# Design review: a minibinder for UPF0122 protein FYJ64_05085

Target, from Eubacteriales (possibly one domain of the protein): MNEIAKESLLFDFYGSLLTDKKRRVMELYHEEDLSLAEIAENFGISRAAVHDSLKSAERQLAEYERKLGMVAHMTALRSTCGQALGVVAELAEDCGENPLMQKKLAELRKLLGELERA

Starting binder, 72 residues: MSRKEYLISLLYSFIKLIEKTKRLQKIVSSMSSSSASELGEALRKLEKELEEIKKRLLKVIEEEEEEEEEED

Here is the predicted structure of the unmutated complex.
């Protein structure tokens, strides 16, 4: 997973835990692609202060991940759900017209899909 | 929404995920195959991982409450 994708996941999970200013600076830089100079103009501060705010926000996001691990665990959960859905598909092909088994497999598919999309 | 409110909403989300994982385990435990057994083991490991996140969330929420009390 590249650095941009990792930063996006961290921001998705933990961005609401940042101060309003740090969250807004992160949005302008990463989502709206403003330069440091443009962000500095928006807030009436120096480019160095914007850079410091971005670094502080990045450190806070990383600290929440160190404490909580939600990105790592949800990534593993989604991978496991994908593998499980593959097994369910194989079992559905193998079991033929067994109504009890088909009912169980349909329920598994539904719940795994909900869990994968969580 | 405050930081505490957001953390509590995350806690509820993980509680629901744990419940869904337990329902999956029950369905899988009623099946007889090596693939179902392997899936059951993976789901139990995942449940333990989700319970650990829940525990960590509770700790961070407690820390947030203590900080709010000190500000008062």
């Amino acid at each position: 997973m590249n650095e941009i994708a990792k930063e996006s996941l961290l921001f998705d999970f933990y961005g609401s835990l940042l101060t309003d200013k740090k969250r807004r600076v992160m949005e302008l830089y990463h989502e709206e692609d403003l330069s440091l100079a443009e962000i500095a103009e928006n807030f009436g501060i120096s480019r160095a202060a914007v850079h410091d705010s971005l670094k502080s926000a990045e450190r806070q996001l990383a600290e929440y991940e160190r404490k909580l691990g939600m990105v790592a665990h949800m990534t593993a959960l989604r991978s496991t759900c994908g593998q499980a859905l593959g097994v369910v598909a194989e079992l559905a092909e193998d079991c033929g017209e067994n109504p009890l088994m088909q009912k169980k497999l349909a329920e598994l598919r539904k719940l795994l899909g909900e869990l994968e999309r969580a | 929404m405050s930081r505490k409110e957001y953390l509590i909403s995350l806690l509820y989300s993980f509680i629901k995920l744990i419940e869904k994982t337990k329902r999956l385990q029950k369905i899988v435990s009623s099946m007889s195959s090596s693939s179902a057994s392997e899936l059951g083991e993976a789901l139990r490991k995942l449940e333990k991982e989700l319970e650990e996140i829940k525990k960590r969330l509770l700790k961070v929420i407690e820390e947030e409450e203590e900080e709010e009390e000190e500000e008062d």

The binder's two helices lay along an extended, mostly helical site. The first ran from the target's Ser16 and Leu17, past Met70 and Met74, to a leucine-rich stretch between Lys104 and Ala118. The second returned along the target's Ala84, Leu77, His73, Leu68 and Lys67.

All structures and outcomes here were computed, not measured. Each variant was built on the best design so far, the template, and compared with it.

## 1. L24A and E38L

With L24A and E38L, binding rose sharply in the model. Binder Leu24 had rested against the target's Leu108, Leu111 and Leu112, whereas alanine reached only Leu111, and binder Met31 shifted from target Leu108 to Met101. Position 38 made no lasting contact either way. A smaller residue may have let the helix settle better, but the contacts did not explain the gain. This variant became the template.

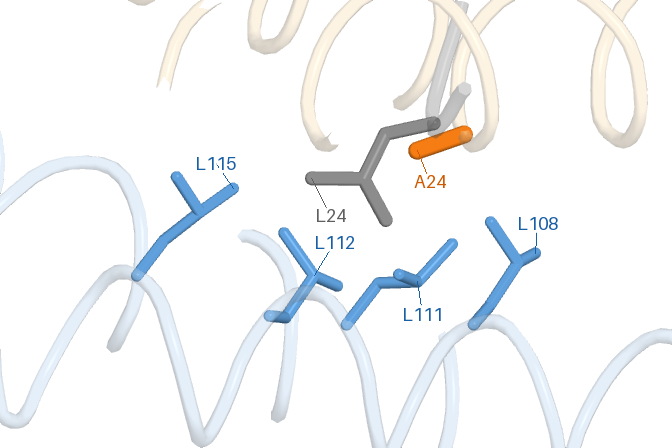
L24A beside target Leu108, Leu111, Leu112 and Leu115, with the old side chain gray, the new one orange and target residues blue. Throughout, dashed lines are the polar contacts of just the one model drawn; some don't hold up in repeat predictions, and the text doesn't count them.

## 2. L7Q and K20M

The L7Q and K20M substitutions greatly decreased predicted affinity. Binder Gln7 still touched target Leu17. Binder Met20 lay against the target's Glu114 and Leu115 but, being uncharged, lost the lysine's salt bridge to Glu114. That loss could have contributed, as could placing a polar glutamine against a leucine.

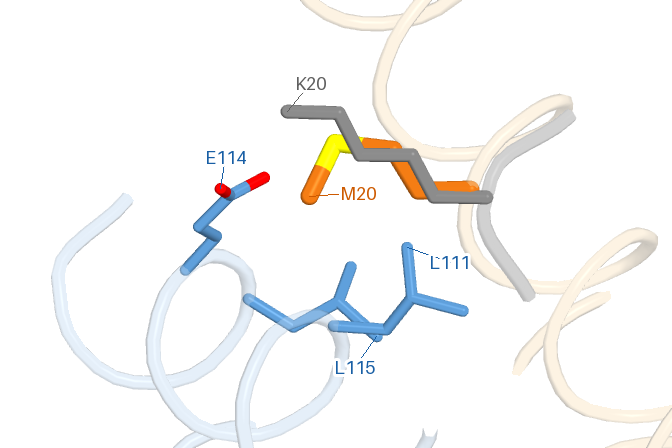
K20M with target Leu111, Glu114 and Leu115.

## 3. I27N and R56Q

For I27N with R56Q, computed binding was much lower. Binder Ile27 had packed against the target's Lys104, Glu107 and Leu108, and the polar asparagine held none of them. Binder Gln56 stayed on target Leu68, as arginine had, so lost hydrophobic packing at 27 seemed the likelier cause.

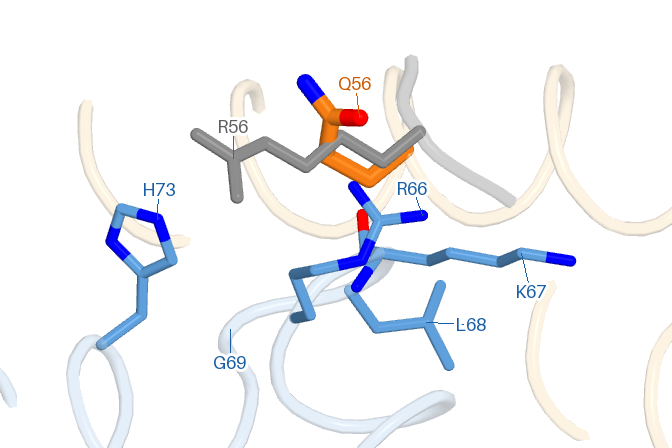
R56Q with target Arg66, Lys67, Leu68, Gly69 and His73.

## 4. A42M and R56N

The A42M, R56N variant was predicted to bind better. Binder Ala42 had only grazed the target's Thr80 and Ala84; the longer methionine covered both and reached Gln83 and Val87. Binder Asn56 kept the contact with target Leu68 and added a hydrogen bond to its backbone. Either could have helped, and both were carried into the new template.

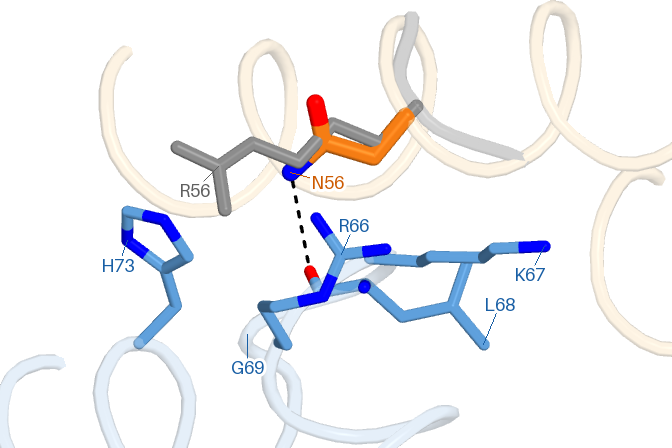
R56N with target Arg66, Lys67, Leu68, Gly69 and His73.

## 5. F14D and I27P

When F14D and I27P were made, modelled recognition deteriorated severely. Binder Phe14 had lain on the target's Met70 and Met74, while aspartate only brushed Leu115 and Ala118. Binder Pro27 retained just target Lys104. A charge suits a methionine surface poorly and proline disrupts helices, so both were plausible causes.

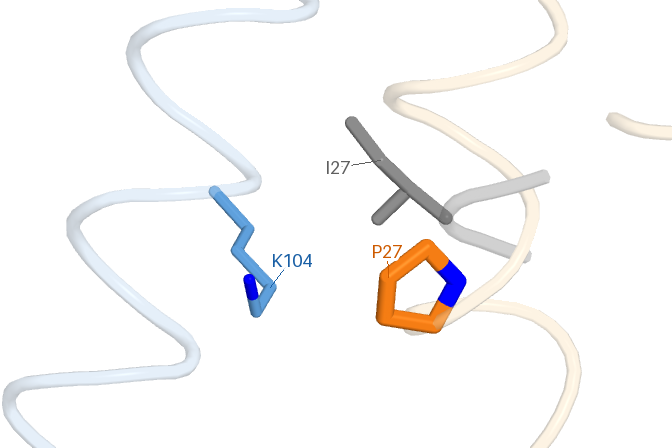
I27P with target Lys104, the old binder laid onto the new pose.

## 6. T21I and K45S

With T21I and K45S, binding held steady in the model. Binder Ile21 packed against target Leu115, which threonine had hardly reached, and position 45 stayed at the fringe of target Thr80. The added hydrophobic contact brought no evident benefit, and the template was kept.

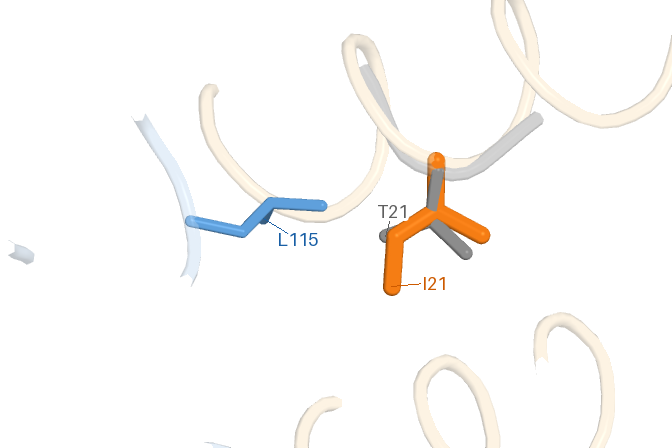
T21I with target Leu115.

## 7. Y6T and K16E

The Y6T and K16E substitutions left predicted affinity essentially unaltered. Binder Thr6 touched the target's Ser16 and Leu17 as tyrosine had, suggesting that the ring was dispensable. Binder position 16 made no persistent contact with either charge.

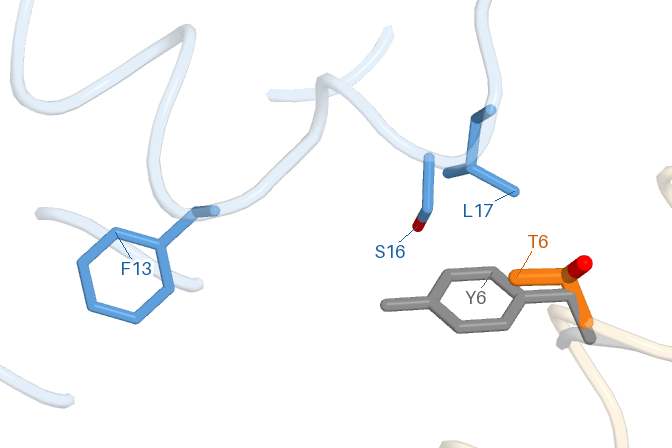
Y6T with target Phe13, Ser16 and Leu17.

## 8. T21V and L39I

For T21V with L39I, computed binding was about level. Binder Val21 gained target Leu115, much as isoleucine had. Binder Ile39 kept the target's Val87 and Val88 but lost Ala84, and binder Met42 slipped off Val87. This nonpolar patch apparently tolerated a differently branched side chain of the same size.

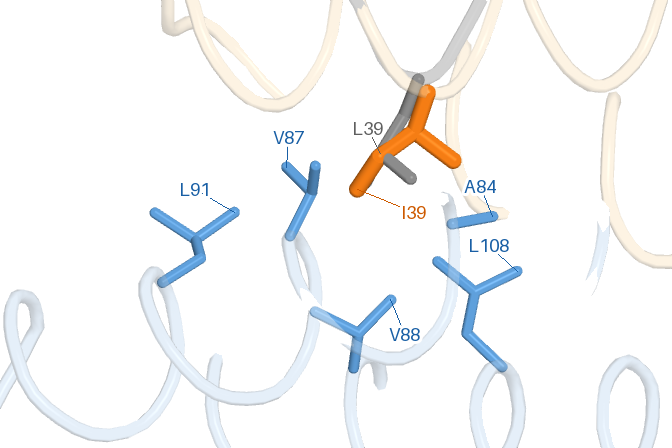
L39I with target Ala84, Val87, Val88, Leu91 and Leu108.

## 9. K45F and N56D

The K45F, N56D variant was predicted to bind about equally well. Binder Phe45 added packing against the target's Ala76 and Thr80. Binder Asp56 stayed on target Leu68 but lost the backbone hydrogen bond, perhaps because aspartate lacks asparagine's amide donor. Either both effects were minor or they cancelled.

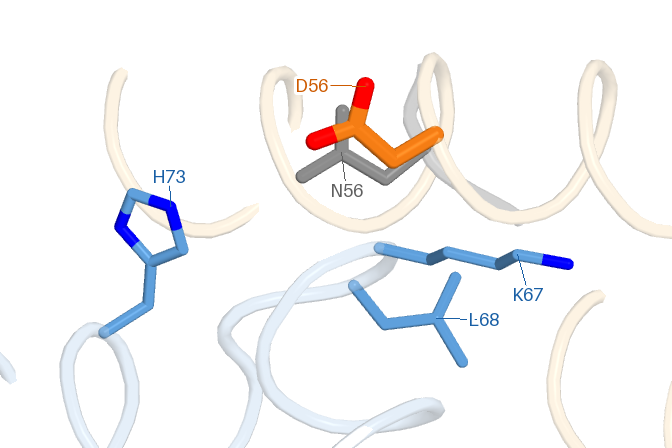
N56D with target Lys67, Leu68 and His73.

## 10. A24L and L39A

When A24L and L39A were made, modelled recognition worsened. Binder Leu24 regained the target's Leu108 and Leu112, while binder Ala39 gave up Ala84 and Val88 and scarcely reached Val87. The result agreed with variant 1 in suggesting a small residue at 24, but lost packing at 39 could equally have explained it.

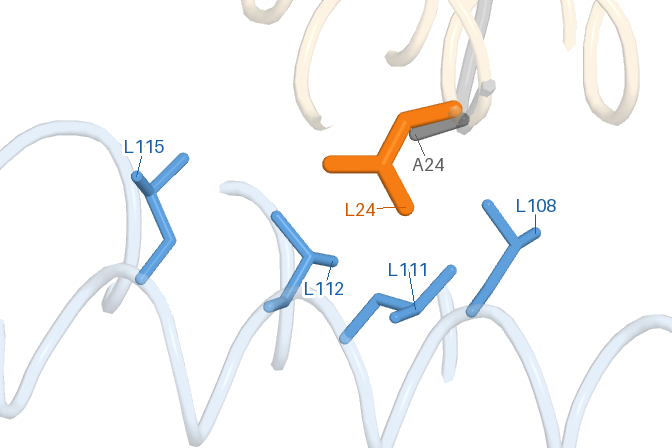
A24L with target Leu108, Leu111, Leu112 and Leu115.

## 11. F14K and K20E

With F14K and K20E, binding dropped steeply in the model. The variant could not be placed reliably on the target, so its contacts were unknown. In the template's arrangement, binder Lys14 would have brought a charge to the target's Met70 and Met74, and binder Glu20 would have faced target Glu114, presumably turning attraction into repulsion.

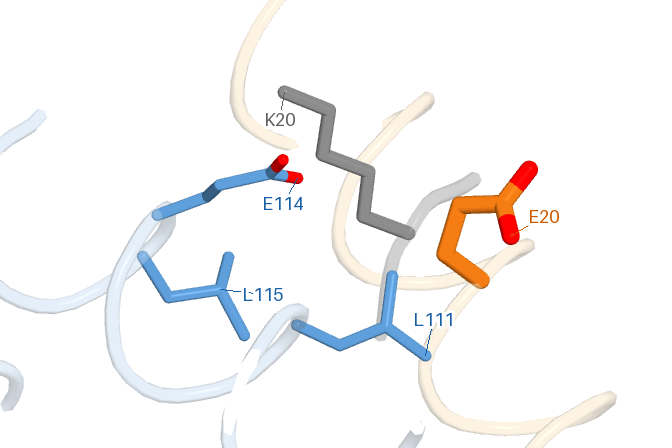
K20E with target Leu111, Glu114 and Leu115, the variant laid onto the earlier design's pose.

## 12. S30T and S33T

The S30T and S33T substitutions made little difference to predicted affinity. Binder Thr30 preserved both the backbone and side-chain hydrogen bonds to target Lys104, as might be expected with the hydroxyl retained. Binder position 33, in the loop, remained only marginally in touch with target Leu91.

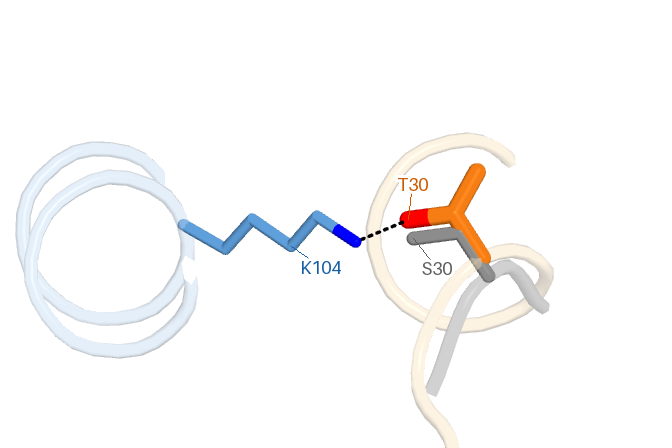
S30T with target Lys104.

## 13. Y6R and K45E

For Y6R with K45E, computed binding was steady. Binder Arg6 exchanged packing on the target's Ser16 and Leu17 for a hydrogen bond to the Ser16 backbone and a salt bridge to Asp20. It also approached the target's Arg23, whose like charge may have offset those gains. Binder Glu45 lost the faint contact with target Thr80.

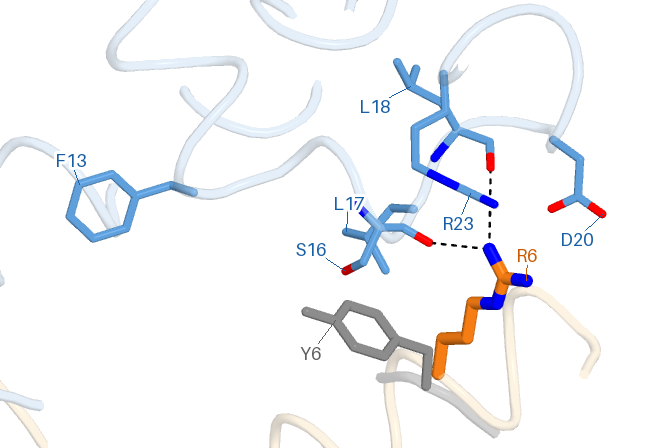
Y6R with target Phe13, Ser16, Leu17, Leu18, Asp20 and Arg23.

## 14. E52Q and V60Y

The E52Q, V60Y variant was predicted to bind much like the template. Binder Gln52 stayed against target His73. Binder Tyr60 kept the target's Lys67 and Leu68 and extended to Tyr64, but binder Glu63 lost its salt bridge to Lys67, possibly an even trade.

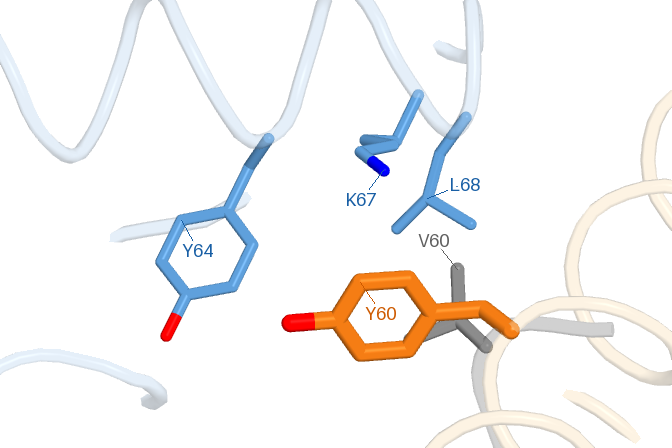
V60Y with target Tyr64, Lys67 and Leu68.

## 15. L7R and E63M

When L7R and E63M were made, modelled recognition declined. Binder Arg7 left target Leu17 and only skimmed Ser16, while binder Tyr6 and Leu10 also lost their packing. Binder Met63 traded the salt bridge with target Lys67 for contacts with Leu17 and Tyr64. Variant 14 had lost that bridge without net cost, which pointed tentatively to the disturbed first helix.

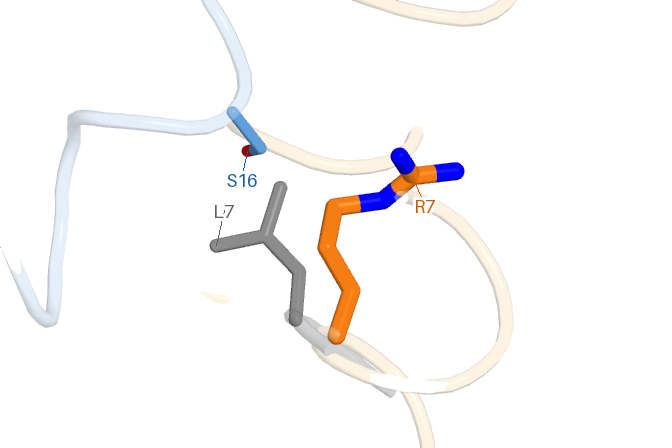
L7R with target Ser16, the old binder laid onto the new pose.

## 16. R3L and L50F

With R3L and L50F, binding fell in the model. Binder Leu3 added target Tyr64 to its Leu17 contact, and binder Phe50 added target Leu115 to Leu77. However, binder Leu7 moved from target Leu17 to Leu68, and binder Ser30 lost its backbone hydrogen bond to target Lys104. The bulkier ring may have shifted the helices, though it was not tested alone.

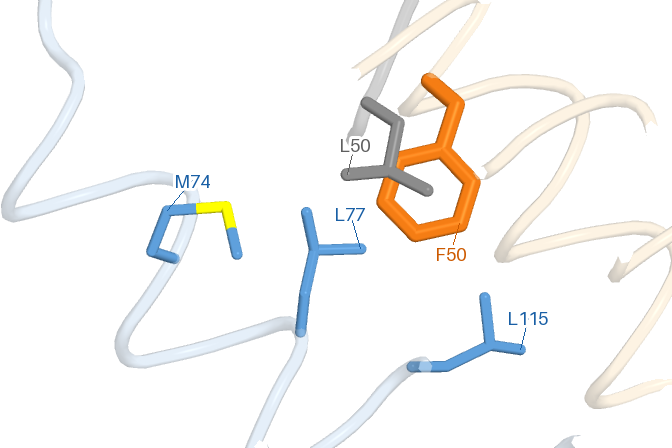
L50F with target Met74, Leu77 and Leu115.

## 17. S35V and L46Y

The S35V and L46Y substitutions decreased predicted affinity substantially. Binder Val35 touched target Leu91 as serine had. Binder Tyr46 kept the target's Leu77, Thr80 and Cys81 and reached Leu115, but binder Lys20, Met42 and Ile53 lost the target's Leu111, Val87 and Met70, respectively. A large ring with a polar tip may have fitted this largely nonpolar space poorly.

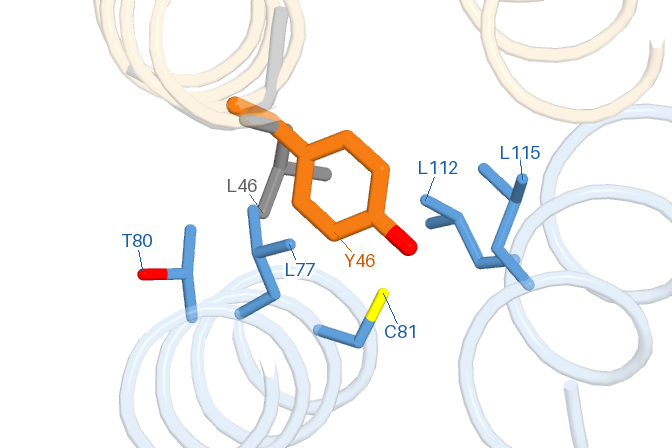
L46Y with target Leu77, Thr80, Cys81, Leu112 and Leu115.

## The best design and what the target wants

Variant 4, carrying L24A, E38L, A42M and R56N, was the best overall. It had a confidently modelled interface and was predicted to bind far better than the starting design.

Final sequence: MSRKEYLISLLYSFIKLIEKTKRAQKIVSSMSSSSASLLGEMLRKLEKELEEIKKNLLKVIEEEEEEEEEED

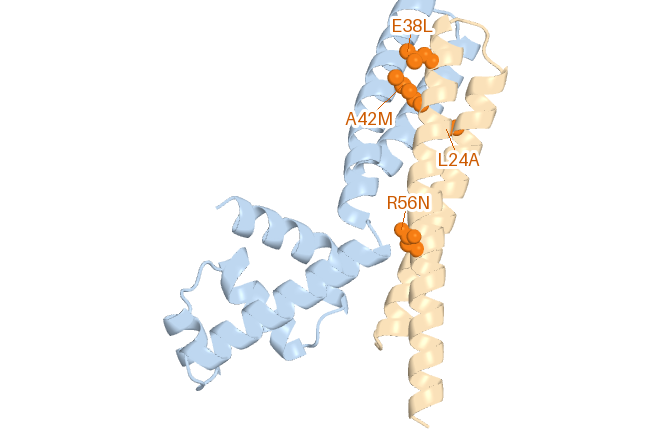
The final complex, with the target pale blue, the binder pale orange and side chains that differ from the start as orange spheres.

Because substitutions came in pairs, preferences at single positions remained inferences. On the binder's first helix, the predictions favored hydrophobic residues: Leu7 against target Leu17, Phe14 against Met70 and Met74, a small Ala24 against Leu111, and Ile27 against Leu108. They also favored a positive residue at binder position 20 for target Glu114, and serine or threonine at 30 for target Lys104.

On the second helix, they favored leucine or isoleucine at 39 and methionine at 42 over the target's Thr80 to Val88 surface, with leucines at 46 and 50 beside target Leu77. Asparagine at 56 suited target Leu68, although aspartate was tolerated. Binder positions 6, 16, 21, 33, 45, 52 and 60 accepted the alternatives tried without evident net gain.

The predictions argued against polar or charged residues at 7, 14 and 27, proline at 27, removing the positive charge at 20, alanine at 39, and aromatic rings at 46 or 50. Across these variants, additional contacts alone did not reliably improve predicted binding.